This handout follows a small three-helix protein, the binder, as its residues are changed against one target: a CBM2 domain-containing protein from Micromonosporaceae. Domains of this family typically bind polysaccharides such as cellulose. Every structure and every ranking here comes from computation, not from a laboratory measurement.

The target sequence: MSGTASAAPDAATSDPGGVTCEYIVFGAWSGGFSADLKIVNNGPTINGWTVRWTAPVPTSNVVGWSARMTQQGSQIVAVNMVWNGVVRTGETRAFGWSATAPSADVPTDITINGTPC

The starting binder: QSAAEDAEFRRKIKSLLKKAEKLAEDVLGESKVFSENLEALIAGVQANFPNLPVDEQVKMVERAVEDAESDLRILKREKAEEEEEEEEQ

Predicted structure:
Amino acid sequence: MSGTASAAPDAATSDPGGVTCEYIVFGAWSGGFSADLKIVNNGPTINGWTVRWTAPVPTSNVVGWSARMTQQGSQIVAVNMVWNGVVRTGETRAFGWSATAPSADVPTDITINGTPC
Amino acid sequence: QSAAEDAEFRRKIKSLLKKAEKLAEDVLGESKVFSENLEALIAGVQANFPNLPVDEQVKMVERAVEDAESDLRILKREKAEEEEEEEEQ
């Protein structure tokens, strides 16, 4: 099926001055981990953010800081607090969490407001 | 976790929380939502990871405060810039 998927427009839909997310595991222990996510905005000002990813391993008991975090199955959602929802060009915002999980694997599908980061 | 370990945890983070809440009050005009967010973290760590050593629990709170204080300092700078722009008008 290689020839039929040649239209890989993902690069064309990516904004070169867009947003990146840096996922940082800073603690890991038997049955849990702690991590930060840093939003680095090189695009237009973000006015309110929702960050989403799929937990790559069974994950529960997500408790966030600097974001309101919820979970539906393997889907993790983090929404800005009142103090960190505006991210101007060149700014970085951070939030973090702890969770129960067998390992601290890094997800591969992180989005902010629907945009891969 | 024992009441003694919980008390040790709270004692070790007390100054850190006070500093962070003072910054939140300075920048936001009140610290209620900020303090509730940090208290939810603390309660969650104690409830979900009771076997995590106190020093590891403290490190988690330290990181959380670092993240939050960074955001508050950015917001404080943005508010100061807006005030300067208004004075130039």
């Amino acid at each position: 099926m290689s020839g039929t998927a040649s239209a890989a427009p993902d690069a064309a839909t990516s904004d070169p001055g867009g947003v990146t997310c840096e996922y940082i595991v800073f603690g890991a222990w038997s049955g849990g981990f702690s991590a930060d996510l840093k939003i680095v905005n090189n695009g237009p000002t973000i006015n309110g953010w929702t960050v989403r990813w799929t937990a790559p391993v069974p994950t529960s008991n997500v408790v966030g800081w600097s974001a309101r975090m919820t979970q539906q199955g393997s889907q993790i959602v983090a929404v800005n607090m009142v103090w960190n929802g505006v991210v101007r060009t060149g700014e970085t915002r951070a939030f973090g969490w702890s969770a129960t999980a067998p390992s601290a694997d890094v997800p591969t599908d992180i989005t902010i407001n629907g945009t891969p980061c | 976790q024992s009441a003694a370990e919980d008390a040790e945890f709270r004692r070790k983070i007390k100054s850190l929380l006070k500093k962070a809440e003072k910054l939140a009050e300075d920048v936001l005009g009140e610290s209620k939502v900020f303090s509730e967010n940090l208290e939810a973290l603390i309660a969650g760590v104690q409830a979900n990871f009771p076997n995590l050593p106190v020093d590891e629990q403290v490190k988690m709170v330290e990181r959380a405060v670092e993240d939050a204080e960074s955001d508050l300092r950015i917001l404080k700078r943005e508010k100061a810039e807006e005030e300067e722009e208004e004075e130039e008008q």

In the model, the starting design lays its three helices and one loop over a strand-rich face of the target. L28 on helix 1, F34 and N37 on helix 2, and D71, L72 and L75 on helix 3 all pack against the target's W83. L41 and A64 meet the target's W65. At one end, F49 and L52 in the loop and M60 on helix 3 cover the target's W29, with F49 also touching S98, A99 and T100. Charge frames the rest: the binder's R63 pairs with the target's D36, D71 pairs with R93, and E78, E81 and E82 gather around R88. In each trial below, substitutions are made on the best design so far, and it is worth guessing the result before reading on.

What happens when two helix 3 residues change together, L75F and E82V? The new design ranks about the same, so the best design so far stays as it is. F75 packs on the target's W83 just as L75 does. V82 gives up the salt bridge that E82 makes with the target's R88 and hardly reaches it. The loss may cost little because E78 and E81 also pair with R88.

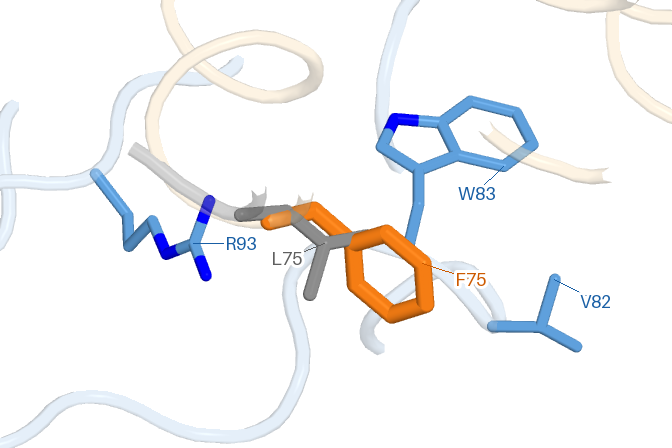
Close-up of L75F, with the old side chain in gray, the new one in orange and the target's V82, W83 and R93 in blue. Only one of the repeated predictions is pictured each time, with dashes for its possible hydrogen bonds; the text goes by what most predictions agree on, which may be fewer bonds.

How does the design respond to L28F on helix 1 with F49H in the loop? It ranks far worse, and the starting design is kept. F28 holds on to the target's W83 and adds V82. H49 hydrogen-bonds to the target's W29 and S34, but loses F49's packing on S98, A99 and T100; nearby, M60 lets go of W29 and S34. A plausible reason is that histidine, more polar than phenylalanine, suits this greasy patch less well, though the trial cannot separate the two substitutions.

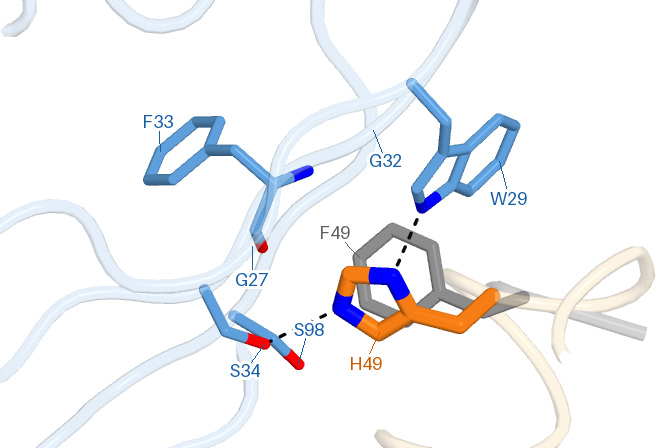
Close-up of F49H, with the old binder laid onto the new pose and the target's G27, W29, G32, F33, S34 and S98 drawn.

Can helix 3 take A64V together with E81D? Predicted affinity falls by a large margin, and neither substitution is carried forward. V64 still packs on the target's W65, as A64 does. D81 keeps the negative charge of E81 but has no steady contact with the target, so the salt bridge with R88 is gone. The shorter aspartate side chain probably falls short of R88. F49, in the loop, also loses the target's A99 and T100.

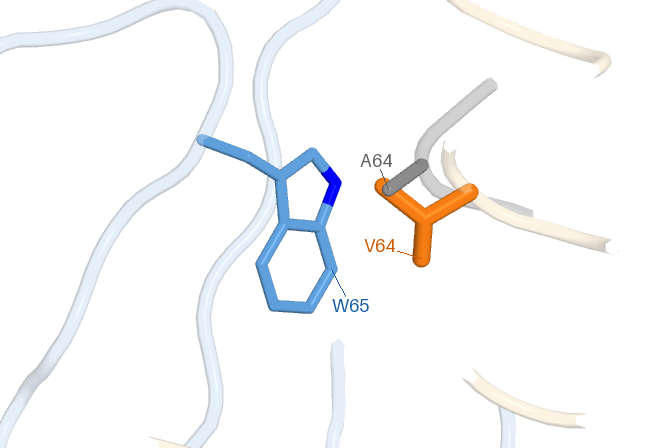
Close-up of A64V beside the target's W65.

What if neighbors on helix 3 become D71L and L72I? This is a far poorer predicted binder, so the best design so far is unchanged. D71 starts with a salt bridge to the target's R93, a hydrogen bond from its own backbone to R93, and a hydrogen bond to N84. L71 packs on W83, N84 and R93 but makes none of those polar links. I72 keeps L72's packing on W83. The likeliest cost is the lost negative charge facing R93.

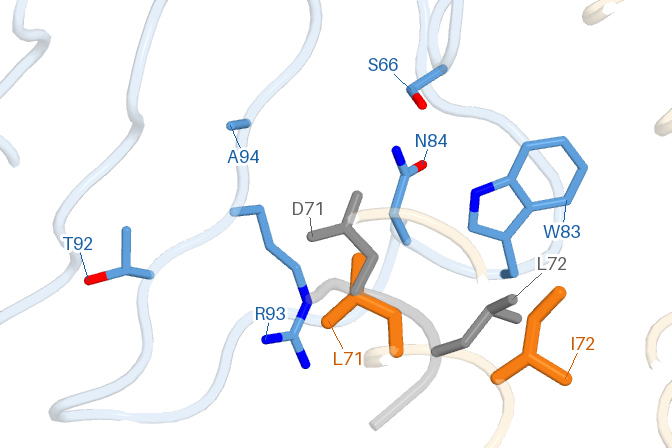
Close-up of D71L and L72I with the target's S66, W83, N84, T92, R93 and A94.

Does leucine serve in place of two phenylalanines, F34L on helix 2 and F49L in the loop? The pair is far inferior by the score and is dropped. L34 still packs on the target's W83. L49, however, has no steady contact, where F49 covers W29, S98, A99 and T100. Elsewhere L28 loses W83 and N37 loses M81. Leucine lacks the broad, flat ring of phenylalanine, which may be what holds the loop against the target.

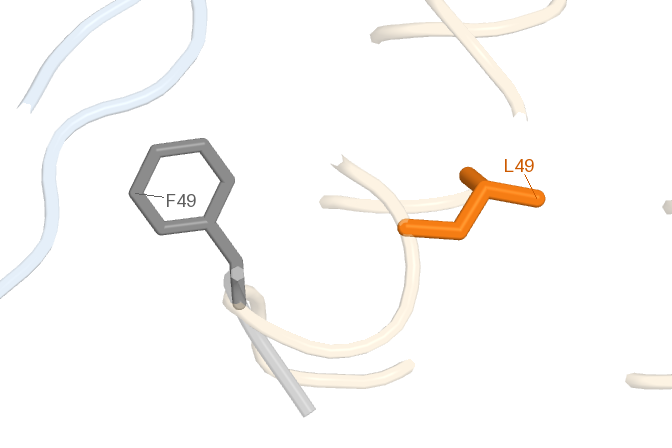
Close-up of F49L, with the old binder laid onto the new pose and no target residue close enough to be drawn.

What do two serines do on helix 3, as A64S and D67S? They send the ranking far lower, and the starting design remains the reference. S64 still packs on the target's W65. S67 loses D67's hydrogen bond to W65 and only grazes A94. It also removes a negative charge from beside the target's D36, yet that brings no visible benefit. Serine is probably too short to replace what D67 does at W65.

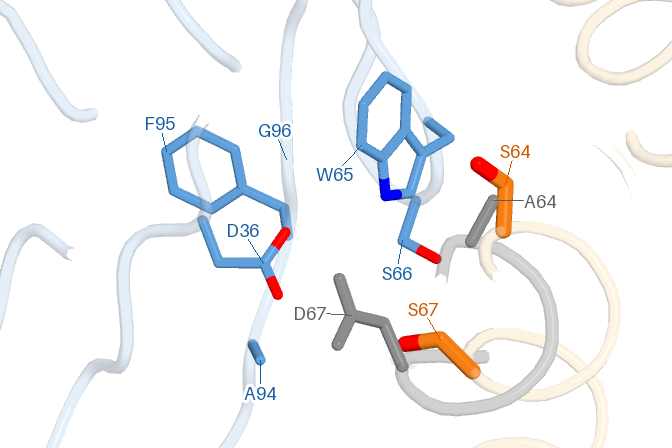
Close-up of D67S and A64S with the target's D36, W65, S66, A94, F95 and G96.

R63K keeps a positive charge on helix 3, while E81V removes a negative one; how does the pair fare? Far worse in the ranking, so neither is kept. K63 still packs on the target's F26 and holds the salt bridge with D36, though it no longer packs on D36. V81 has no steady contact, and E81's salt bridge with R88 disappears. Uncharged valine cannot pair with R88, which probably explains part of the fall. F49 again loses A99 and T100.

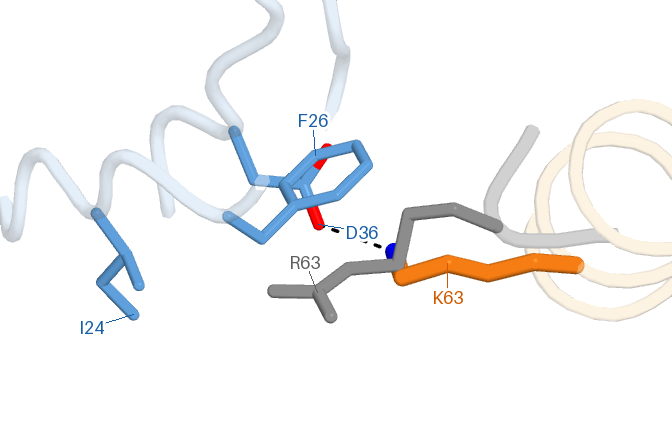
Close-up of R63K with the target's I24, F26 and D36.

Is D71L, again on helix 3, any different when it comes with E82M? Its predicted affinity is far lower, and the best design so far stands. Here the model does not settle on a trustworthy placement, so the new contacts cannot be read. Before the change, D71 pairs with the target's R93 and E82 with R88. Losing negative charge beside these arginines is a reasonable suspect, but the contacts cannot confirm it.

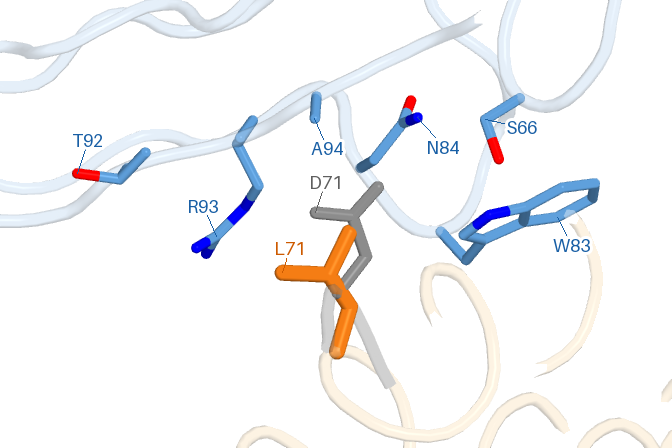
Close-up of D71L with the target's S66, W83, N84, T92, R93 and A94.

What if the loop's aromatic residue moves, in effect, from one position to the other, as F49S and L52F? The result ranks far lower, and both substitutions are left behind. F52 packs on the target's W29, as L52 does. S49 touches only W29, giving up S98, A99 and T100. N48 gains several hydrogen bonds, including one from its backbone to W29, but D67 loses its hydrogen bond to W65. Small, polar serine likely leaves too little greasy surface at position 49.

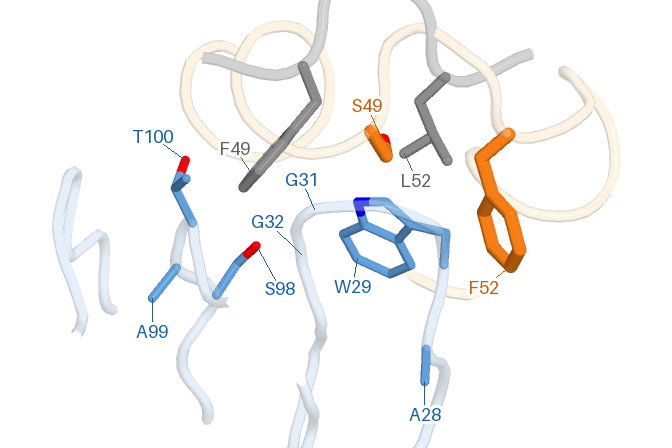
Close-up of F49S and L52F with the target's A28, W29, G31, G32, S98, A99 and T100.

How about L28I on helix 1 with A40R on helix 2? This is a poorer predicted binder, by a plain rather than a large margin, and the starting design is retained. I28 keeps L28's packing on the target's W83. A40 has only a faint contact with V63, whereas R40 brings a positive charge close to the target's R68. Repulsion between those like charges may contribute. At the far end, F49 loses A99 and T100, and M60 loses S34.

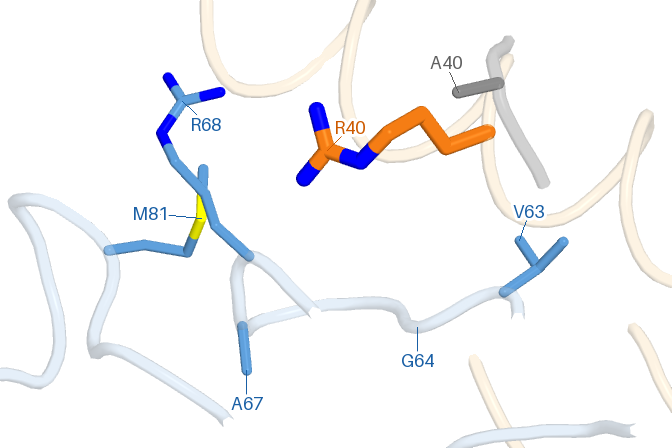
Close-up of A40R with the target's V63, G64, A67, R68 and M81.

What does valine do at two positions, N37V on helix 2 and I74V on helix 3? The design ranks worse, again plainly rather than drastically, so it is not adopted. V74 preserves I74's packing on the target's E91 and R93. V37 loses more: N37's hydrogen bond to the backbone of S66 and its packing on W83 both go, leaving a faint touch on M81. Valine's side chain cannot hydrogen-bond, which probably matters here.

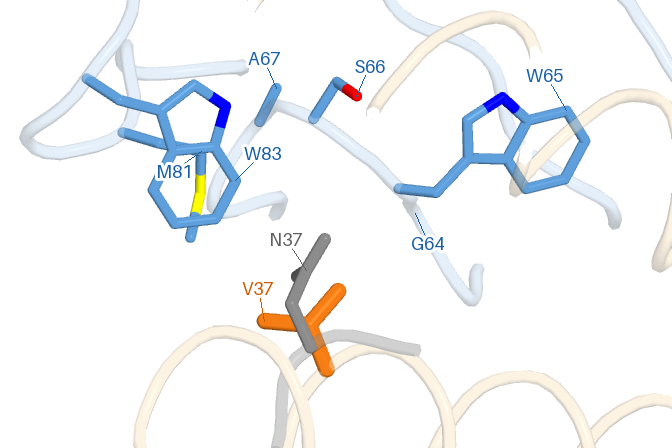
Close-up of N37V with the target's G64, W65, S66, A67, M81 and W83.

Can large aromatic residues replace two aspartates on helix 3, as D67Y and D71F? By the score the answer is far inferior, and the aspartates stay. Y67 makes many contacts: it hydrogen-bonds to the target's D36 and to the backbone of F95, and packs on W65, S66, A94 and F95. F71 packs on W83 but has no link to N84 or R93. The whole binder also shifts, and L28 loses W83. Phenylalanine offers R93 no negative charge, a likely part of the problem.

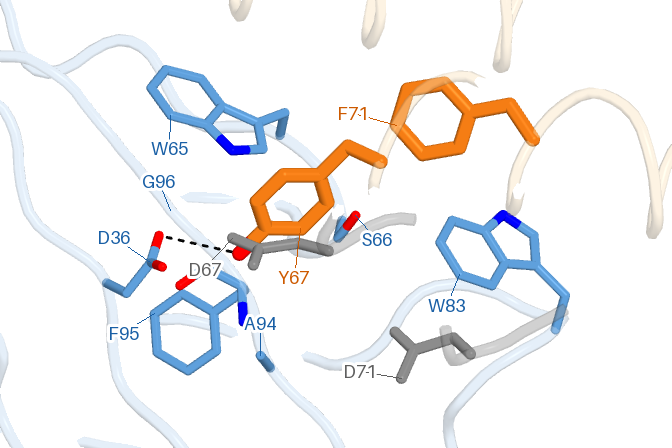
Close-up of D67Y and D71F with the target's D36, W65, S66, W83, A94, F95 and G96.

What if helix 2 becomes greasier at one position and changes shape at another, with N37L and L41I? Predicted affinity drops far below that of the best design so far, which is kept. L37 packs on the target's W65 and W83 but loses M81 and the hydrogen bond to the backbone of S66. I41 still packs on W65. Leucine's added grease probably does not repay the lost polar link, though L41I may share the blame.

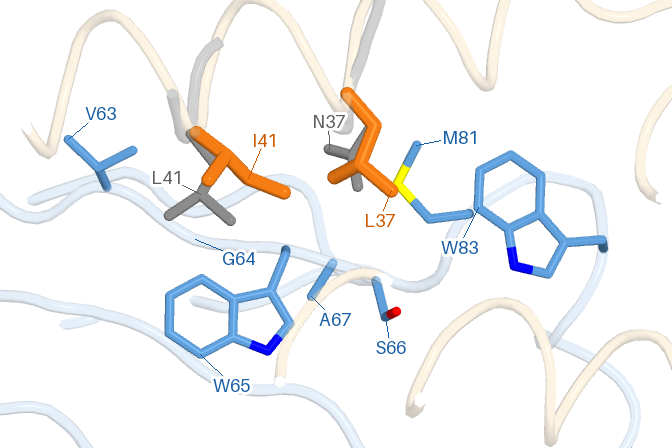
Close-up of N37L and L41I with the target's V63, G64, W65, S66, A67, M81 and W83.

What follows from removing two charges on helix 3, with R63Q and E78G? The ranking falls far, and both charged residues are retained. Q63 barely brushes the target's F26 and loses the salt bridge with D36. G78 has no steady contact, so E78's salt bridges with R88 and R93 vanish. Neither neutral replacement can restore a charge pair, which is the simplest explanation for the drop.

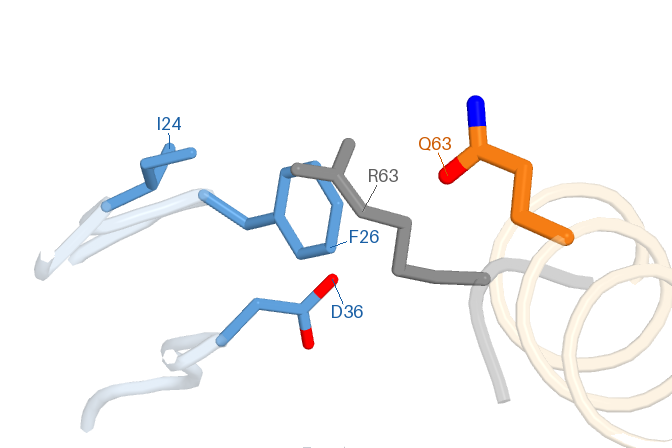
Close-up of R63Q with the target's I24, F26 and D36.

Do R63Y and D67L, also on helix 3, make a better pair? They rank worse, though not by the widest margin, and are not carried forward. Y63 does much of R63's work, packing on the target's F26 and D36 and hydrogen-bonding to D36, but without a salt bridge. L67 keeps A94 and loses both the packing and the hydrogen bond at W65. Leucine cannot make that bond with its side chain, a likely contributor.

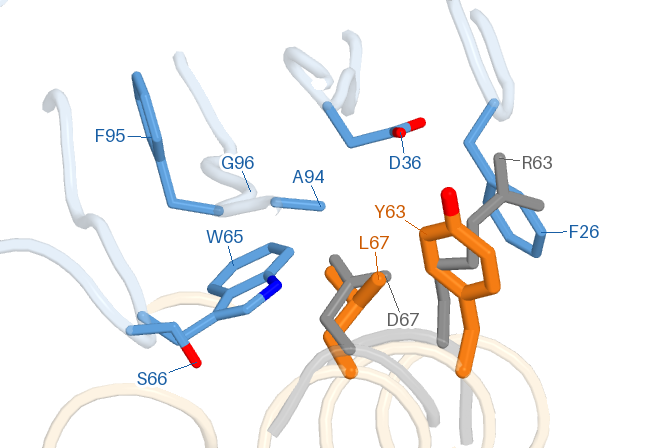
Close-up of D67L and R63Y with the target's F26, D36, W65, S66, A94, F95 and G96.

What about exchanging one hydrophobic residue for another at two places, L41F on helix 2 and M60I on helix 3? This design ranks better and becomes the best design so far, so both substitutions are carried forward. F41 packs on the target's V63, G64, W65 and W97, where L41 meets only W65. I60 keeps W29 and S34 but drops S98. A64's backbone gains a hydrogen bond to W65, while R63 no longer packs on D36. Hydrophobic side chains suit this tryptophan-rich surface, but the contacts do not settle which substitution helps.

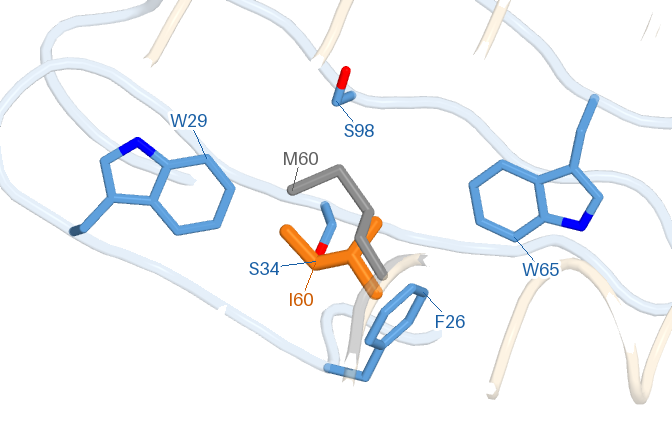
Close-up of M60I with the target's F26, W29, S34, W65 and S98.

On this new background, what do L52E in the loop and D67H on helix 3 do? They make a far poorer predicted binder, and the design with F41 and I60 stays in place. H67 keeps D67's packing on the target's D36, W65 and A94 and its hydrogen bond to W65. E52 still packs on W29 and even hydrogen-bonds to it. Even so, burying a charged glutamate against a tryptophan is probably costly. N37 also loses W83, and F49 loses A99.

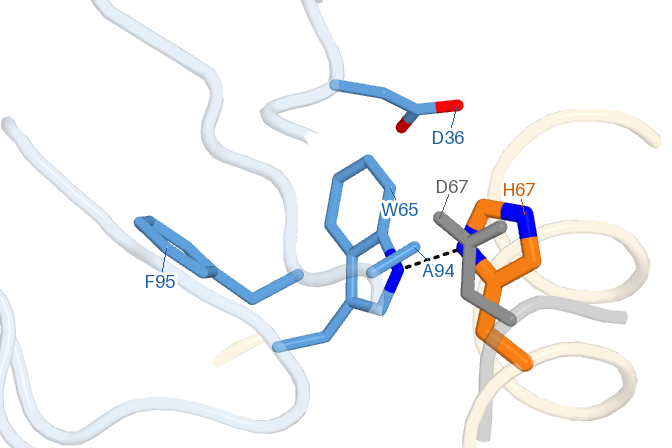
Close-up of D67H with the target's D36, W65, A94 and F95.

Does F49L in the loop behave differently now, when paired with E78M on helix 3? The pair ranks far lower, and neither substitution is kept. L49 once more has no steady contact with the target. M78 packs on the target's W83 but loses E78's salt bridges with R88 and R93. The binder shifts, and L28 and N37 come away from W83. The missing aromatic ring and the missing charge are both plausible causes, and this trial cannot divide the blame.

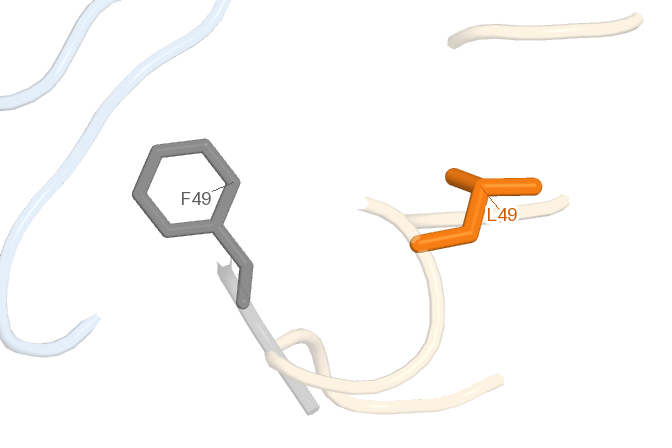
Close-up of F49L, with the old binder laid onto the new pose and no target residue close enough to be drawn.

What if helix 2 takes L38M and F41L, the second restoring the leucine of the starting design? Predicted affinity rises, and this becomes the best design so far, with both substitutions kept. M38 just grazes the target's W65, where L38 has no steady contact. L41 packs on V63 and W65 but gives up G64 and W97. Meanwhile I60 gains W65 and R63 packs on D36 again, though N37 loses W83 and A64's backbone loses its bond to W65. A less bulky leucine may let its neighbors settle closer, but the contacts do not prove it.

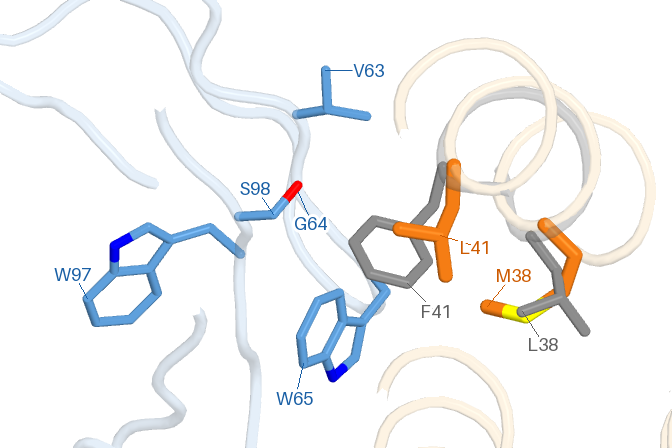
Close-up of F41L and L38M with the target's V63, G64, W65, W97 and S98.

That last design is the best overall, and it ranks far better than the starting one. Because position 41 is leucine again, it differs from the start only by L38M and M60I. No trial tests either of them alone, so the gain belongs to the pair. The model is confident of how this design sits, but whether it truly binds is unknown.

The final binder: QSAAEDAEFRRKIKSLLKKAEKLAEDVLGESKVFSENMEALIAGVQANFPNLPVDEQVKIVERAVEDAESDLRILKREKAEEEEEEEEQ

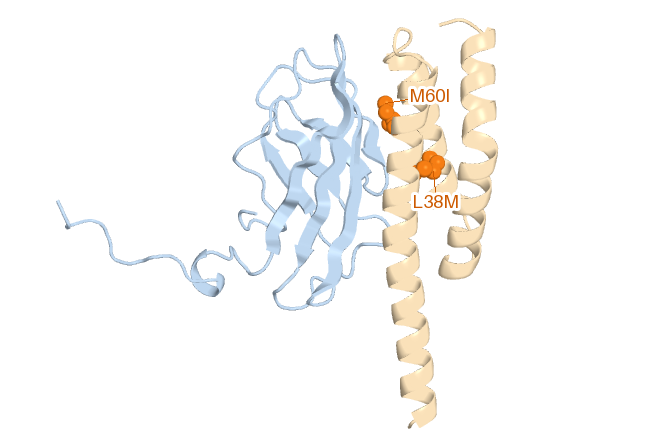
The whole final complex, with the target in pale blue, the binder in pale orange and the side chains that differ from the start as orange spheres.

What, then, does this target want from a binder? The predictions favor a greasy core flanked by well-placed charges. Against the target's W29, phenylalanine at position 49 looks hard to replace: histidine, serine and leucine all appear in designs that rank far worse, although always with a partner substitution. Position 52 favors leucine over phenylalanine or glutamate, with the same caution. Isoleucine at 60 is present in both designs that improve the ranking. Around W65, position 41 accepts leucine or phenylalanine in good company, while a small alanine at 64 is safer than valine or serine, neither of which was tried alone.

Around W83, leucine at 28 and 72 is the favored choice, and position 75 seems to tolerate phenylalanine. Position 37 favors asparagine, which can reach the backbone of S66; valine and leucine cannot replace that link.

The charges need equal care. Negative residues at 71 and 78 suit the target's R93 and R88, and every design that loses either one ranks far worse. Glutamate at 81 is favored too, while 82 looks more forgiving, since E82V with L75F leaves the ranking about level. Arginine at 63 suits D36, and lysine, glutamine and tyrosine bring no gain. Aspartate at 67 remains the best choice tried despite sitting near D36, perhaps because of its bond to W65.

What the predictions advise against is placing a positive charge near R68, trading the acids that face arginines for greasy residues, or shrinking the aromatic residue at 49. They also warn against counting contacts alone: several designs gain new ones and still rank far lower.